Engineer: The target is a BolA family protein from Neorickettsia.

Target sequence: MSIDESARSEQIKNSICNFLNVIFCEVKNVSEDHIGHVNHSQDSHFEVIVVSPSFTGLSKISRHRMIFKILDEHFKLGLHALSMKLWTEDEYKNQ

Starting minibinder: NPREVTMEEINAFLDDIEDHYPNAVRRIRREIRRLEGNLEAIREYVEGLLDSGPAAFALLDAQ

Here is the predicted structure of the unmutated complex.
């Protein structure tokens, strides 16, 4: 558990896992990788990896739509930037 | 085929995020219009934004 946005990271993970059947979900605060970018918010870059059979047959756009809808309240409460890797199990194994 | 993006999917995505990123969506729609039905180029443009994630939309919206 990191000392940064760990509560937000856990909340994001819980929201995704409550709405999707996930094989694997990881949420990382990556804001320190953006130190020095004066145009970015101070503490809000997250990387999300979701592996789910719910993505089967869905385009990359449709998968992103699903995650944006799940996380809508988080965006309203200050989630600023989120990087996403959204895979089926087969895609994850073949990365 | 799951890799092929349609204009219907692109428009639905833009509608979903417009409340969060209204200026970005306006700019994205303008760029899609400039691409004039070249679906391959439109797909590459939109998927490039998705690969950058919501940070790209936030930055585009702030311009």
């Amino acid at each position: 558990m990191s000392i940064d946005e760990s509560a937000r990271s856990e909340q994001i993970k819980n929201s995704i896992c409550n709405f999707l059947n996930v094989i694997f979900c990881e949420v990382k605060n990556v804001s320190e990788d953006h130190i020095g970018h004066v145009n970015h918010s101070q503490d809000s870059h997250f990387e999300v990896i979701v592996v789910s059979p719910s993505f089967t047959g869905l385009s990359k756009i449709s998968r992103h739509r699903m995650i944006f809808k799940i996380l809508d309240e988080h965006f309203k409460l200050g989630l600023h930037a989120l990087s996403m890797k959204l895979w089926t199990e087969d895609e994850y194994k073949n990365q | 085929n799951p890799r092929e993006v349609t204009m219907e999917e692109i428009n639905a995505f833009l509608d979903d995020i417009e409340d969060h990123y209204p200026n970005a969506v306006r700019r994205i729609r303008r760029e899609i219009r400039r691409l004039e039905g070249n679906l391959e180029a439109i797909r590459e443009y939109v998927e490039g934004l998705l690969d950058s994630g919501p940070a790209a939309f936030a930055l585009l919206d702030a311009q």

Analyst: All structures and binding effects here are computed rather than measured, so they may be mistaken.

Engineer: What does F13Y/A55M/L59V do to the starting binder?

Analyst: It is predicted to impair binding. Binder F13, in helix 1, originally rests against target I61, R65 and F68. Binder A55, in a loop, only grazes target H45, A81 and L82, and binder L59, in helix 4, makes no consistent contact. The variant has no reliable placement, and the loss cannot be assigned to one substitution. The start remains the running best.

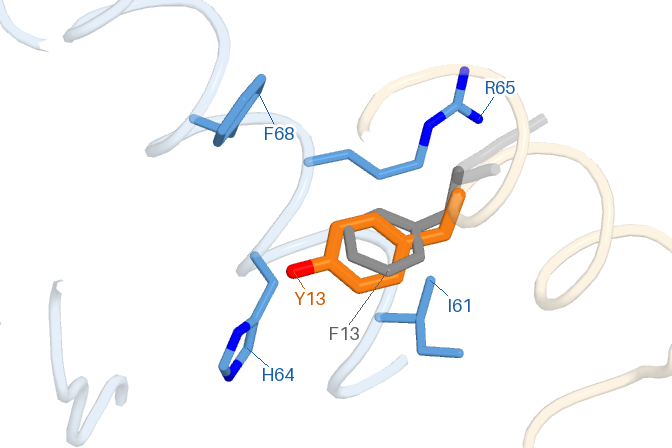
Binder F13Y beside target I61, H64, R65 and F68, with the old side chain gray, the new one orange and target residues blue. Each close-up shows one of several predicted models, with close polar atoms joined by dashes; the description keeps to bonds found in a majority of the models.

Engineer: What about G53S, in the loop after the binder's helix 3?

Analyst: That ranks better and becomes the running best. Glycine brushes target L82 and S83, while serine brushes only S83. Elsewhere, binder D51 gains packing against target K60, and binder P54 loses it against target F68 and L82. These contacts do not clearly explain the gain, though serine is less flexible than glycine and may steady the loop.

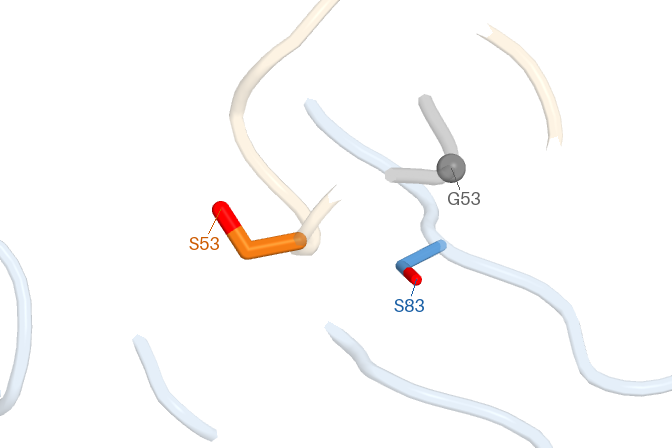
Binder G53S near target S83, with the old binder laid onto the new pose.

Engineer: How does I17V fare in helix 1?

Analyst: It is predicted to bind far more weakly. Binder I17 lies against the ring of target F68, and with valine no dependable pose emerges. Valine is also branched and hydrophobic but is one carbon smaller, which suggests that this contact needs the reach of isoleucine.

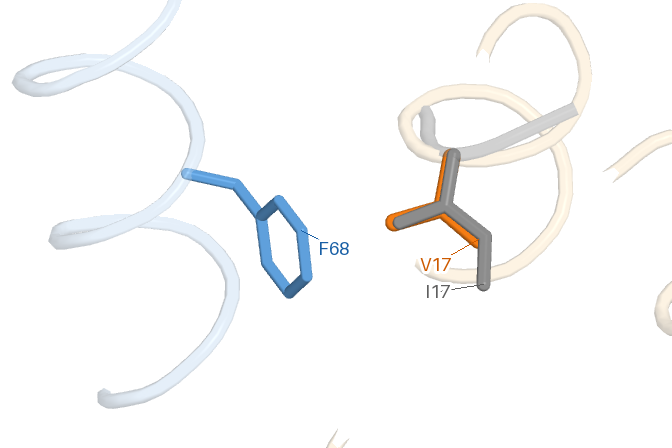
Binder I17V beside target F68.

Engineer: And A55S, in the same loop as binder S53?

Analyst: It is predicted to improve binding greatly, so the running best now carries G53S/A55S. Alanine only skims target H45 and A81, whereas serine settles against A81, on a strand. Binder Y21 also gains packing against target H80, and binder L50 gains a backbone hydrogen bond to target H64, although binder P54 loses its packing with target S83. A small polar residue here may help seat the surrounding interface.

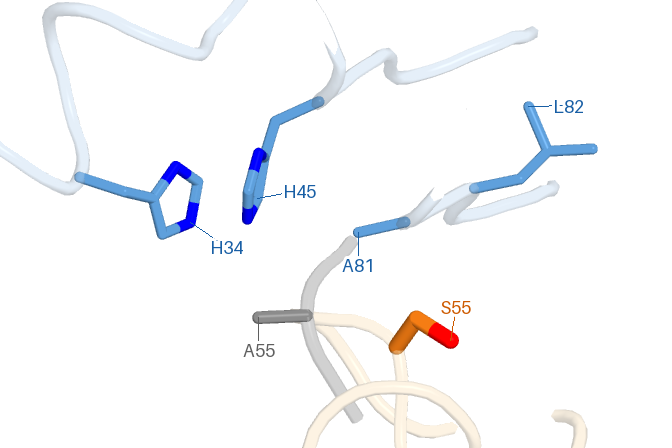
Binder A55S with target H34, H45, A81 and L82.

Engineer: Staying in that loop, what happens with S53A?

Analyst: The design ranks far worse. In the running best, binder S53 hydrogen-bonds to target S83. Alanine stays small but lacks the hydroxyl, and the variant cannot be placed with confidence. The likely reading is that a polar group helps hold this loop against the target's strands.

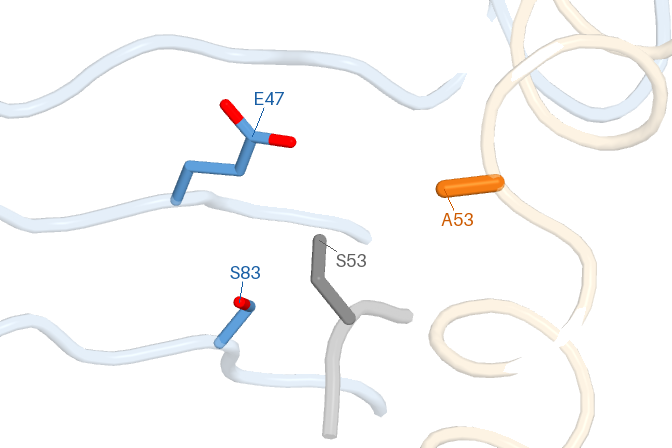
Binder S53A near target E47 and S83, with the variant laid onto the earlier design's pose.

Engineer: What is the effect of I10L, in helix 1?

Analyst: It is predicted to be very harmful. Leucine packs against target I61, which isoleucine only grazes, and the binder's N1 and P2 pick up contacts with target E91, S59 and R63. However, binder L50 loses its backbone hydrogen bond to target H64, and binder D51 and S55 stop packing against target K60 and A81, respectively. Closer packing at one spot may come at the expense of the fit elsewhere.

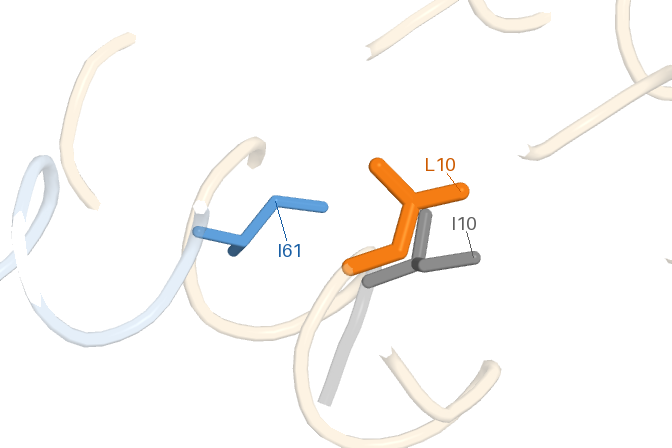
Binder I10L beside target I61.

Engineer: How does F13Y do by itself on the running best?

Analyst: It ranks far worse. Binder F13 sits against target I61, R65 and F68, and the tyrosine variant has no trustworthy pose. The only addition is a hydroxyl, which needs room and a hydrogen-bonding partner. It seems poorly accommodated with this set of neighbors, though the contacts cannot show why.

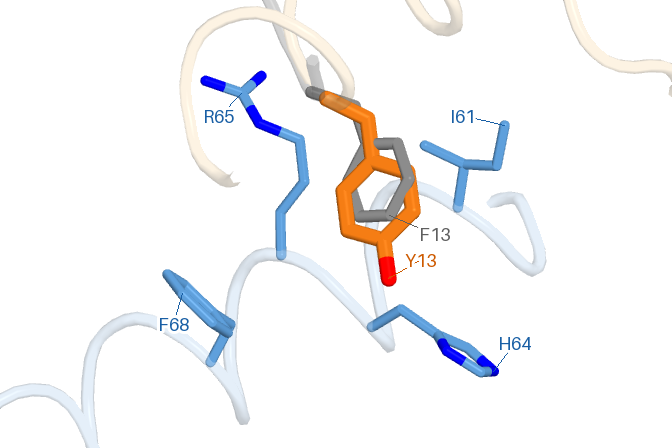
Binder F13Y among target I61, H64, R65 and F68.

Engineer: Moving to the binder's helix 3, what about L50K?

Analyst: Much weaker binding is predicted. Binder L50 nestles against target K60, I61 and H64 and makes the backbone hydrogen bond to H64. With lysine, the complex has no clear arrangement. A flexible, charged chain probably fills this space poorly, and it would put positive charge near target K60.

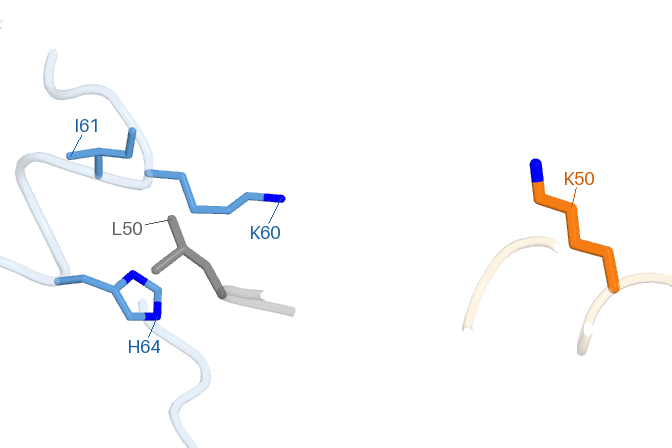
Binder L50K with target K60, I61 and H64, the variant laid onto the earlier design's pose.

Engineer: What comes of combining Y21H/S55Y/A58I?

Analyst: Together they are predicted to impair binding severely. In the binder's loops, H21 keeps tyrosine's hydrogen bond to the backbone of target H80 but loses its packing against target F68 and H80, while Y55 trades serine's contact with target A81 for a hydrogen bond to target E47. In helix 4, binder A58 meets target H80 and A81, but isoleucine meets only A81.

The pose also shifts, breaking the hydrogen bonds from binder H20 to target D72 and from binder L50 to target H64. Added bulk at binder positions 55 and 58 could be responsible, but no substitution is isolated.

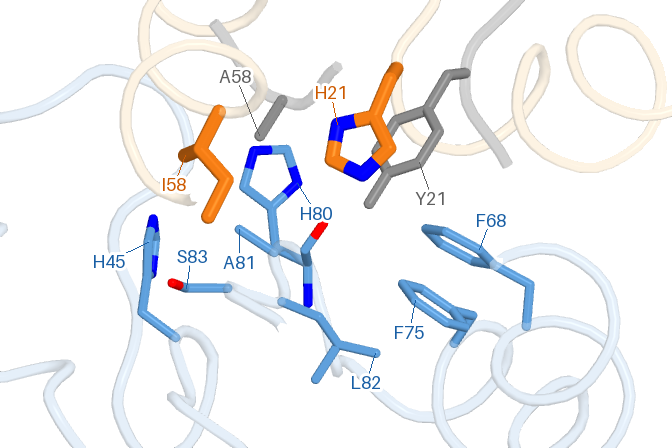
Binder Y21H/A58I with target H45, F68, F75, H80, A81, L82 and S83.

Engineer: And F13H/D16L/L50F?

Analyst: That design ranks far below the running best. Histidine makes the binder's contact with target I61, R65 and F68 more polar. Leucine cannot keep the salt bridge from binder D16, in helix 1, to target R65. Phenylalanine puts a rigid ring where binder L50 fits against target K60, I61 and H64. Any of these could matter, and there is no credible pose to examine.

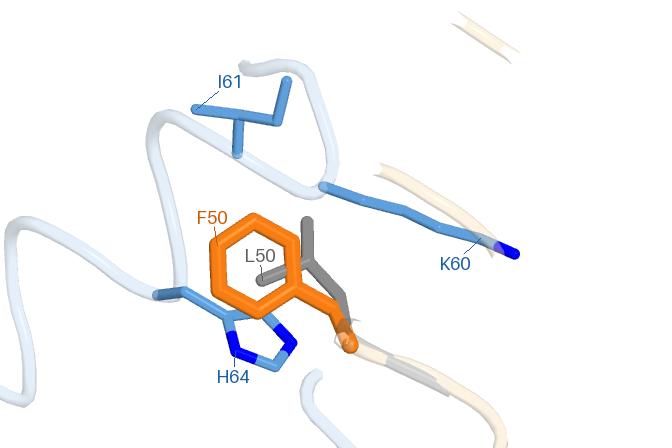
Binder L50F beside target K60, I61 and H64.

Engineer: What does A12E do in helix 1?

Analyst: It is predicted to be strongly harmful. Binder A12 scarcely reaches target R65, while glutamate forms a salt bridge with it, so the contacts do not explain the result. An attractive new charge pair does not guarantee a better design.

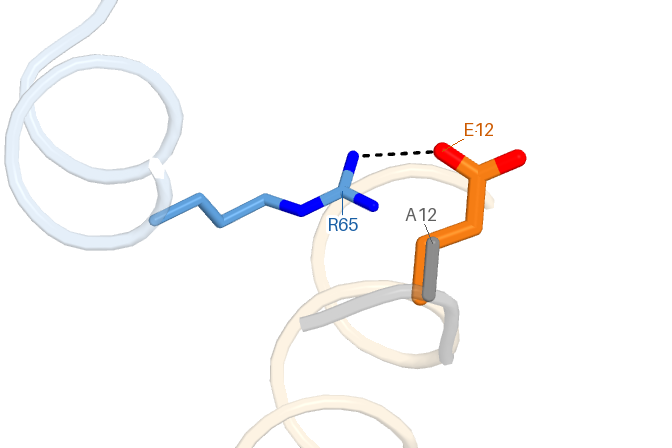
Binder A12E beside target R65.

Engineer: And A12Y at the same position?

Analyst: It also ranks far worse. Alanine's light touch on target R65 gives way to a complex with no settled pose. Since both glutamate and tyrosine fare badly, this position may favor a small side chain, or benefit from alanine's strong tendency to form a helix.

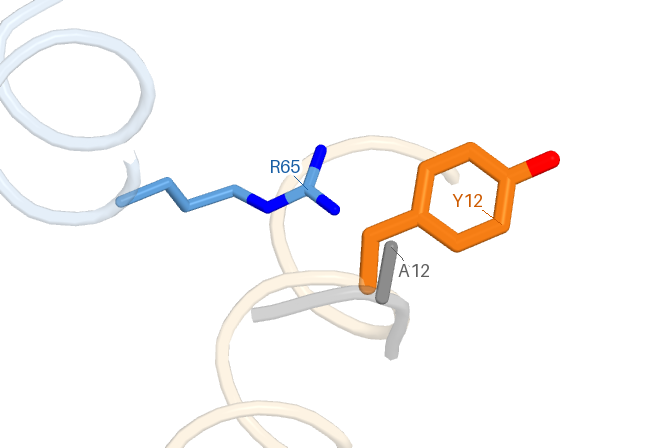
Binder A12Y beside target R65.

Engineer: One residue along, how does F13N compare?

Analyst: It is predicted to bind much more weakly. Asparagine is short and polar, with little to replace the ring that covers target I61, R65 and F68, and the binder's placement becomes uncertain. Losing that broad packing surface is a plausible cause.

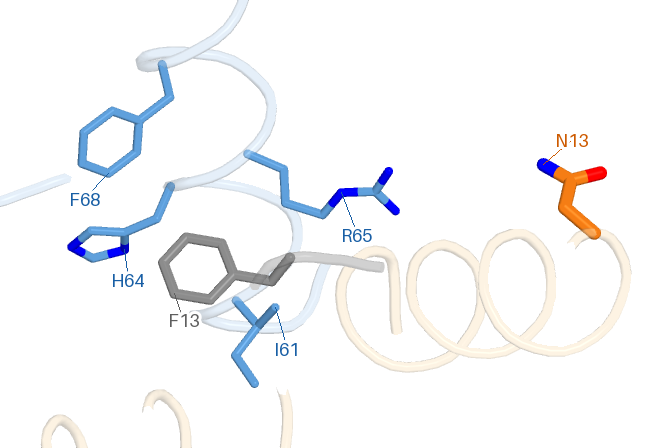
Binder F13N with target I61, H64, R65 and F68, the variant laid onto the earlier design's pose.

Engineer: What about P2Y, in the binder's N-terminal loop?

Analyst: The prediction is a large impairment of binding. Binder P2 makes only glancing contact with target S59, and the tyrosine variant has no reliable pose. So light a contact does not account for the loss, although proline's rigidity might help shape this end of the chain.

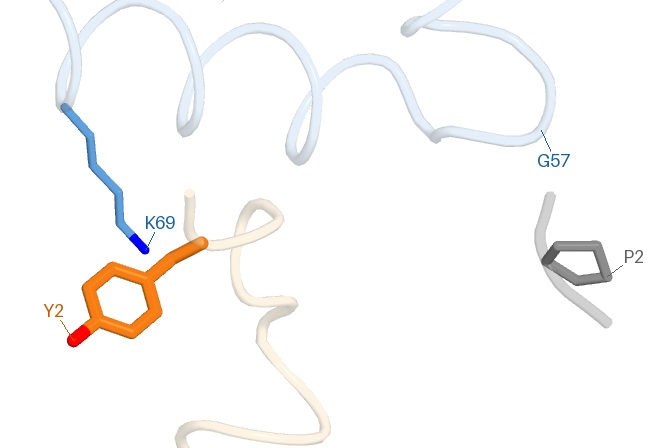
Binder P2Y with target G57 and K69, the variant laid onto the earlier design's pose.

Engineer: How does D51E fare in helix 3?

Analyst: It is predicted to be harmless, ranking about the same, so the running best keeps aspartate. Both acids pack against target K60 and form a salt bridge with it, suggesting that either length serves. Binder E9 loses its hydrogen bonds to target S59 and S62 with no evident net cost.

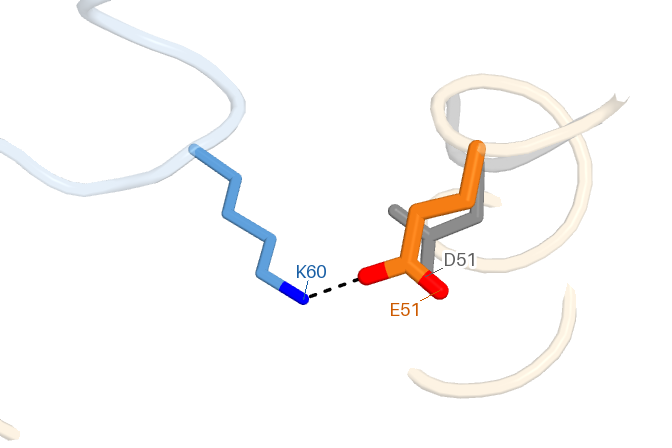
Binder D51E beside target K60.

Engineer: What happens with Y21S, in the loop after helix 1?

Analyst: The design ranks much worse. Binder Y21 leans on target F68 and H80 and hydrogen-bonds to the backbone of H80. The serine variant cannot be positioned reliably. It keeps a hydroxyl, but probably lacks both the reach for that bond and the surface for packing.

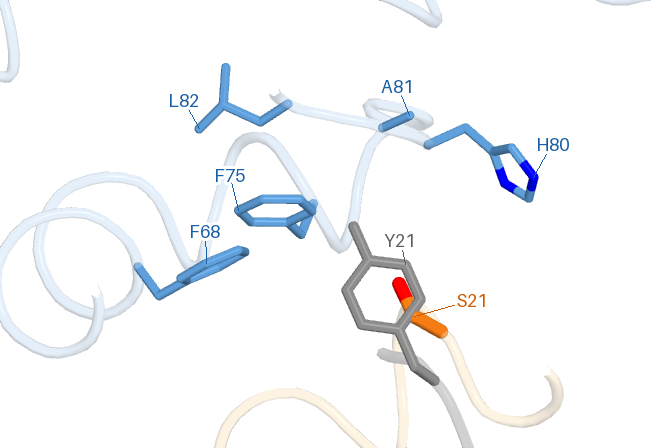
Binder Y21S with target F68, F75, H80, A81 and L82.

Engineer: What does V5I/F13Y/D16S give?

Analyst: It is predicted to bind more tightly and becomes the running best. In the binder's N-terminal loop, I5 contacts target I61 as valine does. Binder Y13 keeps the ring's contacts with target I61 and R65 but meets H64 in place of F68. Binder S16 gives up the salt bridge and only brushes target R65 and F68. Binder H20 gains packing against target F68, while binder Y21 and A58 lose theirs against target H80, as does binder V46 against target I61.

F13Y alone ranks far worse on the same background, so its effect depends on its companions. Perhaps serine, about a helical turn away, leaves room for the tyrosine, but the roles of V5I and D16S are not separated.

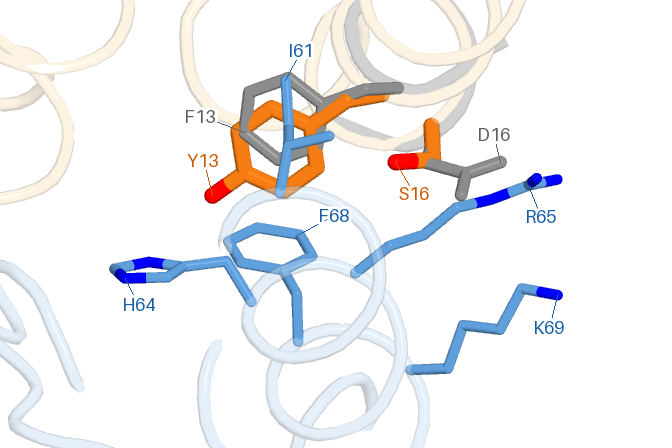
Binder F13Y/D16S with target I61, H64, R65, F68 and K69.

Engineer: Which design is best overall?

Analyst: The one carrying V5I/F13Y/D16S/G53S/A55S, which ranks far better than the start and has a confidently predicted interface.

Its sequence is: NPREITMEEINAYLDSIEDHYPNAVRRIRREIRRLEGNLEAIREYVEGLLDSSPSAFALLDAQ

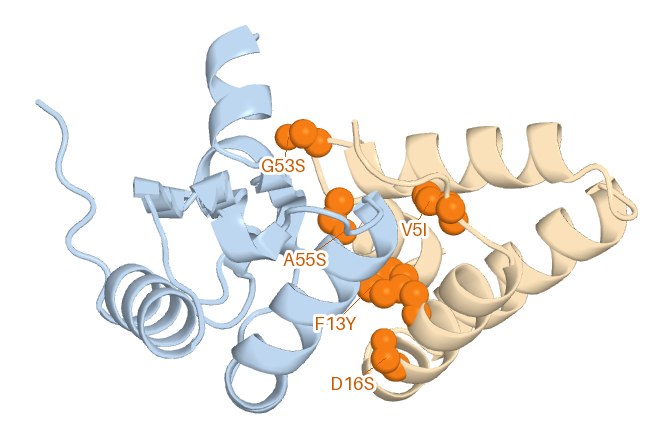
The whole final complex, with the target pale blue, the binder pale orange and side chains that differ from the start as orange spheres.

Engineer: What does this target want from a binder?

Analyst: The predictions favor hydrophobic and aromatic cover along the target helix from K60 to F68. Binder I5, I10, Y13 and L50 gather around target I61, while binder I17 and H20 cover target F68. Shape appears to matter, with isoleucine favored at binder positions 10 and 17 and leucine at 50. Binder position 13 suits a large aromatic ring, with tyrosine favored only alongside V5I/D16S.

Around that core, they favor an acid at binder position 51 for target K60, and binder Y21 reaching the backbone of target H80. Binder E9 hydrogen-bonds to target S59 and S62, though those bonds may be dispensable. Facing the target's strands, serine is preferred at binder positions 53 and 55. In the best design, binder S53 hydrogen-bonds to target E47 and binder A58 rests on target A81.

On the binder, the predictions argue against shortening I17 or Y21, putting a small polar residue at 13 or lysine at 50, enlarging A12, or swapping P2 for tyrosine. They favor preserving the fit of the whole interface over gaining any single contact.